Researcher: The target is a Replication initiator A N-terminal domain-containing protein from Eubacteriales.

Target sequence: MFTFFRLPKCLVNNVYFAELSADAKLLYAFFLDRVSLSIKNGWIDDKGRVFIYYSVKRVCKDLNCGTQKACKLLDELEKAGVLERKRQGPGKPNKLYLKKVF

Starting nanobody, numbered sequentially: EVQLVESGGGLVQAGDSLRLSCTASGRLSDDSSVAWFRQAPGKEREFVSVIILLGGYTDYADSVRGRFSISADSAKNTVYLQMNSLKPEDTAVYYCAVDSDEFFSASPDESSYDHWGQGTQVTVSS

Folding the sequences together gives this model.
Amino acid sequence: MFTFFRLPKCLVNNVYFAELSADAKLLYAFFLDRVSLSIKNGWIDDKGRVFIYYSVKRVCKDLNCGTQKACKLLDELEKAGVLERKRQGPGKPNKLYLKKVF
Amino acid sequence: EVQLVESGGGLVQAGDSLRLSCTASGRLSDDSSVAWFRQAPGKEREFVSVIILLGGYTDYADSVRGRFSISADSAKNTVYLQMNSLKPEDTAVYYCAVDSDEFFSASPDESSYDHWGQGTQVTVSS
Repeated sequence: MFTFFRLPKCLVNNVYFAELSADAKLLYAFFLDRVSLSIKNGWIDDKGRVFIYYSVKRVCKDLNCGTQKACKLLDELEKAGVLERKRQGPGKPNKLYLKKVF
Repeated sequence: EVQLVESGGGLVQAGDSLRLSCTASGRLSDDSSVAWFRQAPGKEREFVSVIILLGGYTDYADSVRGRFSISADSAKNTVYLQMNSLKPEDTAVYYCAVDSDEFFSASPDESSYDHWGQGTQVTVSS
């Protein structure tokens, strides 16, 4: 049995996303996979929205990149309007909300 | 535009089971959430159950938990509500709805849904 990540074709084919780097598109696919885990874990906020936890350190590991690039990729996704980050205060991980692009 | 058609309603006796179907005219994407709501005469529409198609998360109103089960068959573009141990209090028009949220969500609030079916009547006699 194969395992795979789902990369929505519109990230590749829709001109709206032409400025996203290939690594940012891959990061989106990693986040989409994490959404499935969050759904299983019941990580749903008080408005009924699914959130994920995904650290910059994890981005670095998963994409084999440095911190500056990881932060840039996160900024790309936010600028494109497909990711929102909600700060939870000191010492708490950010909640990440992934927008549908299908 | 997605159009939703409910079916499977009818008149049954208390204690009976009934399965409702909600079939979409367009393909439901995996990122959709589908909910069932119901409205009894003279009452506000109330949440019954929801499924997030991606990953299969389900939730239920307390009044139906343990008796009702929501499921989906993506090949048939259909969501089901299995209703067991029916009570006269379950008498209502049952509606299915698809969420309008740009985020993945499973809201019990009817304002989170913008595509609604026309409803199917379920009547449970004592």

Modeller: All structures and binding outcomes here are computed predictions, not measurements.

Researcher: The binder's S105, in CDR3, rests against target R49. How does S105Y compare with the starting design in affinity?

Modeller: It is predicted to fall far short, with no reliable docking arrangement. The site probably lacks room for a ring, so serine stays.

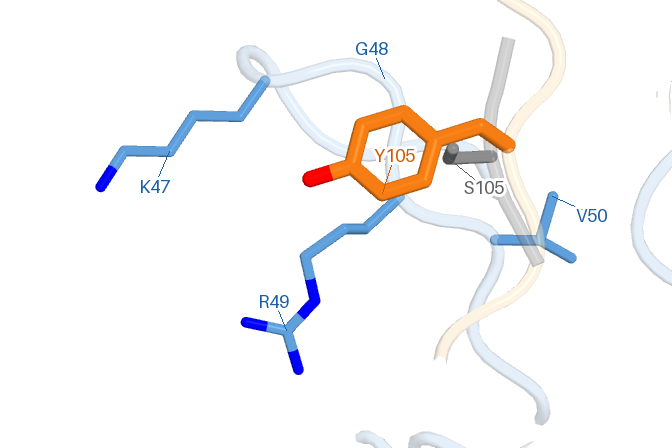
S105Y beside target K47, G48, R49 and V50, with the old side chain gray, the new one orange and target residues blue. These views use one predicted model apiece and draw its polar contacts as dashes; only those that persist from model to model count as bonds in the text.

Researcher: Take D31R and S32T in CDR1 with F104W in CDR3. D31 touches target K100 and F102, S32 grazes K100, and F104 contacts L32, V35, V50, K100 and F102. Does this mutant make association less stable?

Modeller: No, predicted association becomes more stable, and this is now the working design. W104 adds target I39 and L98, R31 hydrogen-bonds to the F102 backbone, and T32 makes no lasting contact. Binder D30 gains a salt bridge to R6, and Y57 reaches G42. The larger ring may fill the hydrophobic pocket better, but this mutant cannot apportion credit.

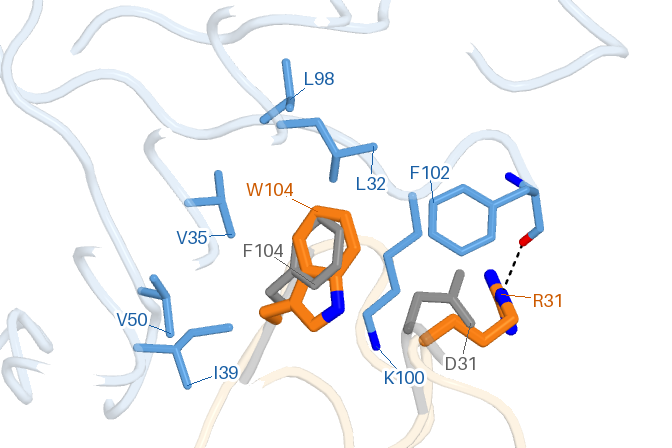
F104W and D31R with target L32, V35, I39, V50, L98, K100 and F102.

Researcher: Binder P108, in CDR3, has no persistent target contact. How would you classify P108R?

Modeller: Affinity-enhancing in the prediction, so it joins the working design. Arginine makes no persistent contact either, leaving the gain unexplained.

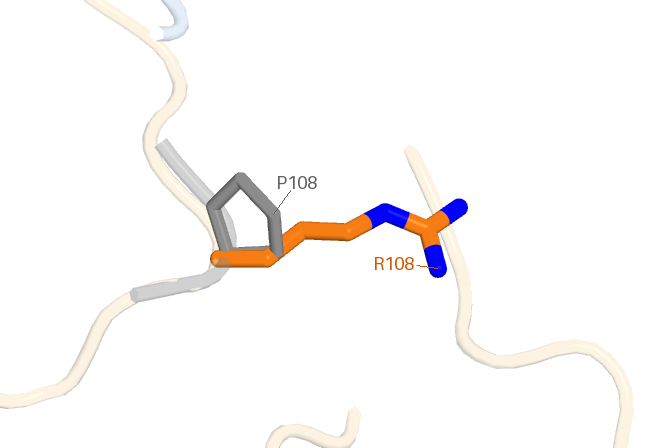
P108R, with no target residue near enough to draw.

Researcher: Binder G56, in CDR2, only brushes target I39. Should G56A be avoided?

Modeller: Not necessarily; it is predicted to be about neutral. Alanine also just brushes I39, so its methyl seems to add little. Glycine stays.

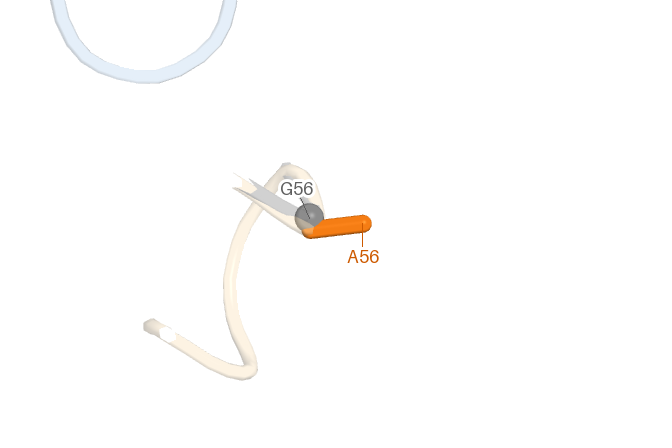
G56A, with no target residue close enough to show.

Researcher: Binder W104 lies among target L32, V35, I39, V50 and L98. How does W104R compare with the working design?

Modeller: Its predicted affinity is far lower, and no credible binding mode emerges. Burying a charge among these nonpolar side chains is probably costly.

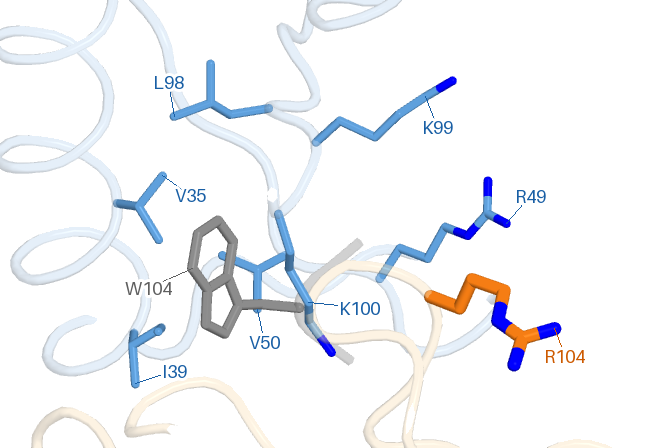
W104R overlaid on the earlier pose, near target V35, I39, V50, L98 and K100.

Researcher: Consider L54G and Y57D in CDR2 with S107K in CDR3. L54 contacts target I39, Y57 covers I39, G42 and I44, and S107 skims K47 and G48. Is association less stable?

Modeller: Yes, much less in the model. G54 only grazes target F102, while D57 and K107 hold no steady contacts. A few contacts form elsewhere, but the binder's D30 loses R6 and R31 loses F102. Uncovering I39 plausibly hurts, though the substitutions cannot be judged separately.

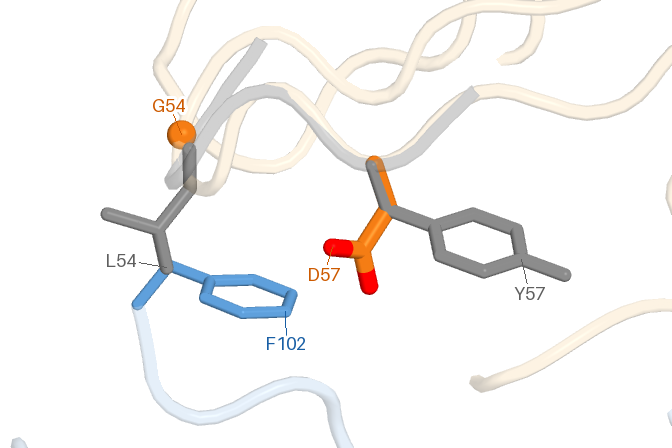
L54G and Y57D near target F102, with the old binder overlaid on the new pose.

Researcher: Binder D99, in CDR3, forms a salt bridge with target K100. Is D99L enhancing, reducing or neutral?

Modeller: Strongly affinity-reducing, by prediction. Leucine makes no lasting contact and cannot pair with lysine, suggesting that the negative charge matters.

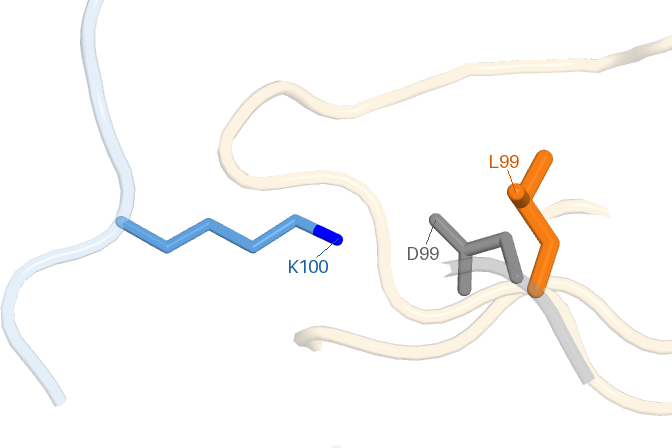
D99L beside target K100.

Researcher: Binder R31 holds target K100 and F102, D99 pairs with K100, and W104 occupies the pocket. Should R31L, D99R and W104F together be avoided?

Modeller: Yes, predicted binding drops sharply. L31 keeps only a backbone hydrogen bond to K100, F104 lacks the I39 and F102 contacts, and the D30 bridge disappears. R99 trades its salt bridge for a hydrogen bond to the target's K47 backbone and sits near R49, where repulsion is likely. No single substitution can be blamed.

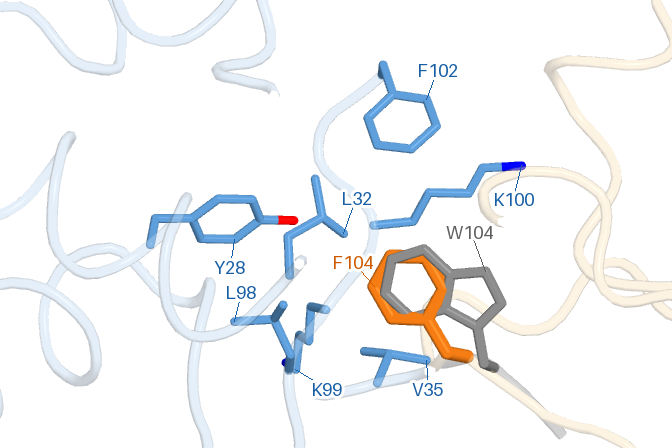
W104F in the triple mutant, with target Y28, L32, V35, L98, K100 and F102.

Researcher: Binder L54 leans on target I39. How does L54M alone compare?

Modeller: It is predicted to outperform the working design and replaces it. Methionine keeps I39 and adds V35, probably because its longer, flexible chain reaches further along the target helix.

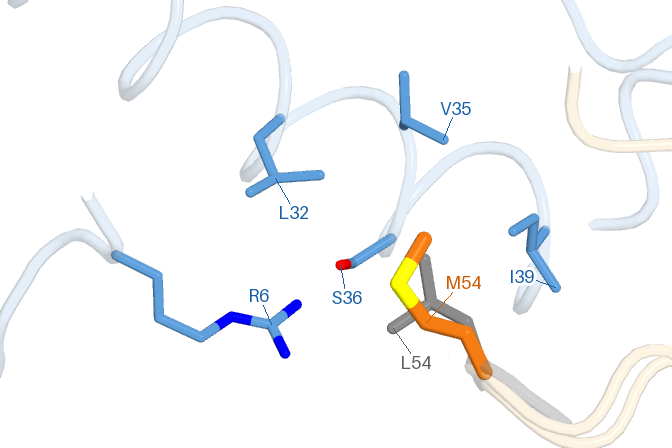
L54M with target R6, L32, V35, S36 and I39.

Researcher: Binder W104 also touches that V35 and I39 pair. Does W104D destabilize association?

Modeller: Yes, severely in the prediction, which finds no dependable pose. Aspartate likely leaves the pocket underfilled while burying a charge.

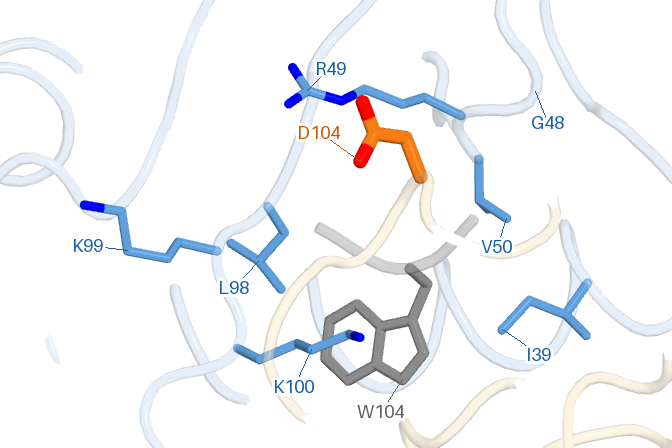
W104D overlaid on the earlier pose, near target I39, V50, L98 and K100.

Researcher: W104 also contacts target F102, and its backbone hydrogen-bonds to that of V50. How would you classify W104Y?

Modeller: Strongly affinity-reducing, as computed. Tyrosine keeps the backbone bond but misses I39 and F102, and binder R31 shifts its hydrogen bond from F102 to V101. The smaller ring covers less, and its hydroxyl may suit the nonpolar surroundings poorly.

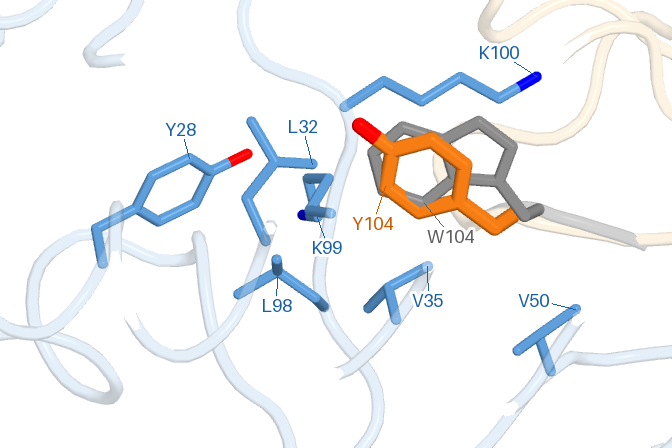
W104Y with target Y28, L32, V35, V50, L98 and K100.

Researcher: The binder's tryptophan spans the pocket from target I39 to F102. Should W104F on its own be avoided?

Modeller: Yes, predicted binding drops, though less than with tyrosine. Phenylalanine also misses I39 and F102, and binder R31 loses K100 and its hydrogen bond to F102. This isolates a benefit of tryptophan, probably its broader surface, so W104 stays.

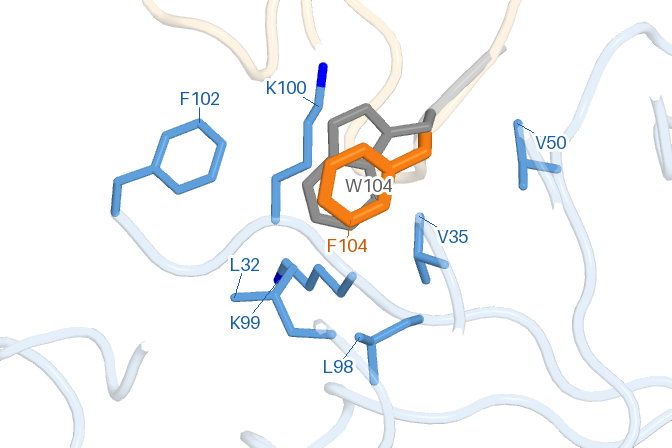
W104F with target L32, V35, V50, L98, K100 and F102.

Researcher: Binder Y57 lies across target I39, G42 and I44. How does Y57T compare with the working design?

Modeller: It falls far short in the prediction, with no trustworthy placement on the target. Threonine is probably too short to cover that patch.

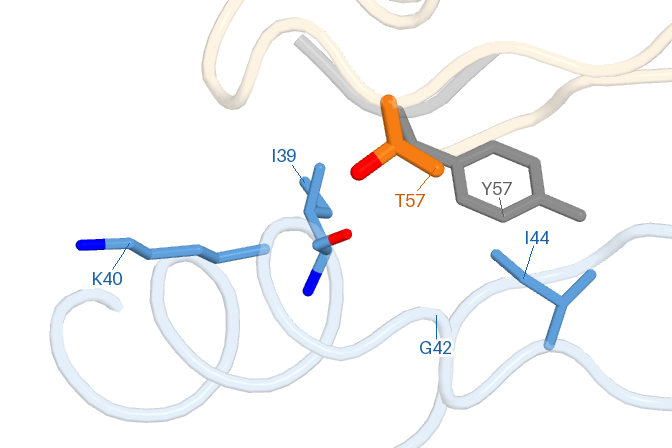
Y57T overlaid on the earlier pose, near target I39, K40, G42 and I44.

Researcher: Binder I52, in CDR2, also presses on target I39. Does I52V make association less stable?

Modeller: Yes, predicted stability falls greatly. Valine still touches I39, so the contacts do not explain a loss this large.

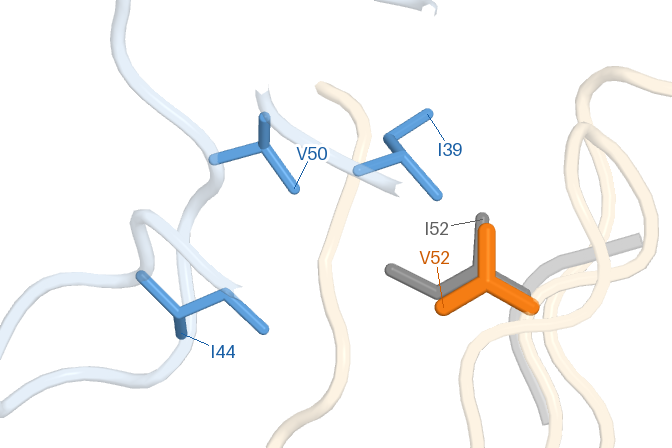
I52V with target I39, I44 and V50.

Researcher: Binder A106, in CDR3, shares a backbone hydrogen bond with target G48. Which class does A106Q fall into?

Modeller: Affinity-reducing, by a large predicted margin and without a convincing pose. Where backbones approach so closely, glutamine may not fit.

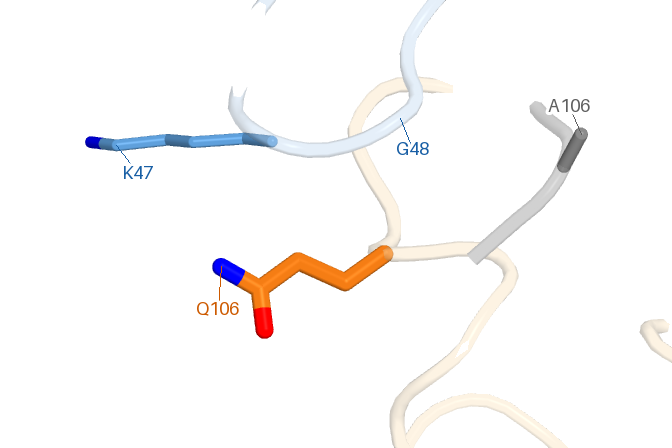
A106Q overlaid on the earlier pose, beside target K47 and G48.

Researcher: Should A106N, a shorter amide at that same G48 contact, be avoided?

Modeller: Yes, modelled binding drops steeply, again with no reliable pose. Both results suggest this position needs a small side chain, so alanine stays.

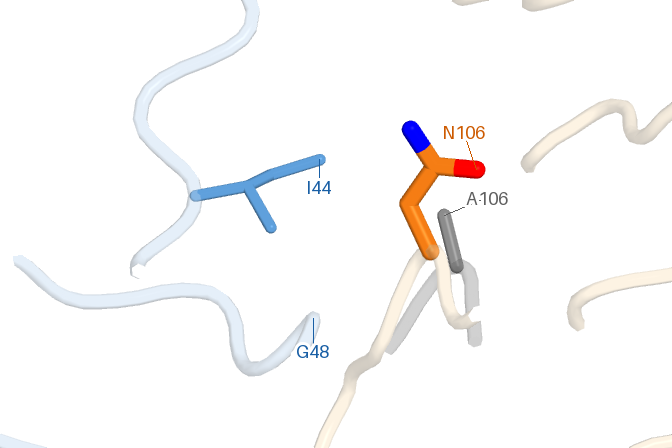
A106N near target I44 and G48.

Researcher: Which design is best overall, and what does this target want?

Modeller: The best carries D31R, S32T, L54M, F104W and P108R. It is predicted to bind far better than the start, with a confidently modelled interface.

Final sequence: EVQLVESGGGLVQAGDSLRLSCTASGRLSDRTSVAWFRQAPGKEREFVSVIILMGGYTDYADSVRGRFSISADSAKNTVYLQMNSLKPEDTAVYYCAVDSDEFWSASRDESSYDHWGQGTQVTVSS

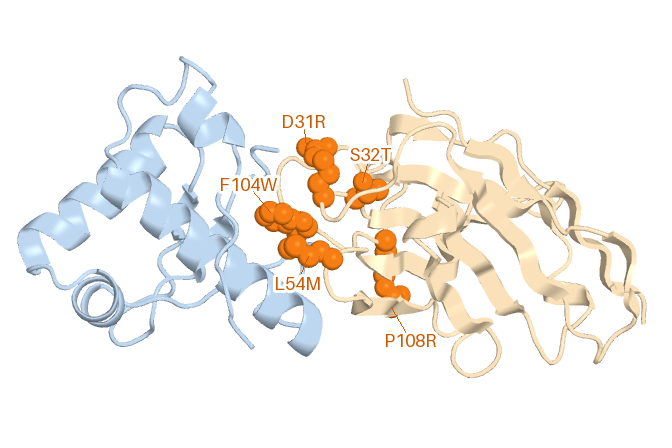
The whole final complex, with the target pale blue, the binder pale orange and the changed side chains as orange spheres.

Modeller: The predictions favor a hydrophobic core, with binder W104 in the pocket formed by target L32, V35, I39, V50 and L98, and I52, M54 and Y57 clustered on I39. Binder F103 adds packing on Y97 and L98, though it was never varied.

Around that core, they favor acidic binder residues facing basic target ones: D99 with K100 and, untested by substitution, D101 with R49, E102 with K99 and D30 with R6. Binder R31 holds the target's C-terminal end, though its own contribution is not isolated, and R108 helps for reasons the contacts do not show.

They favor keeping binder S105 and A106 small, where CDR3 pairs with the target backbone at G48 and V50. They disfavor charges or smaller rings at binder position 104, shorter side chains at 52 and 57, and removing the acid at 99.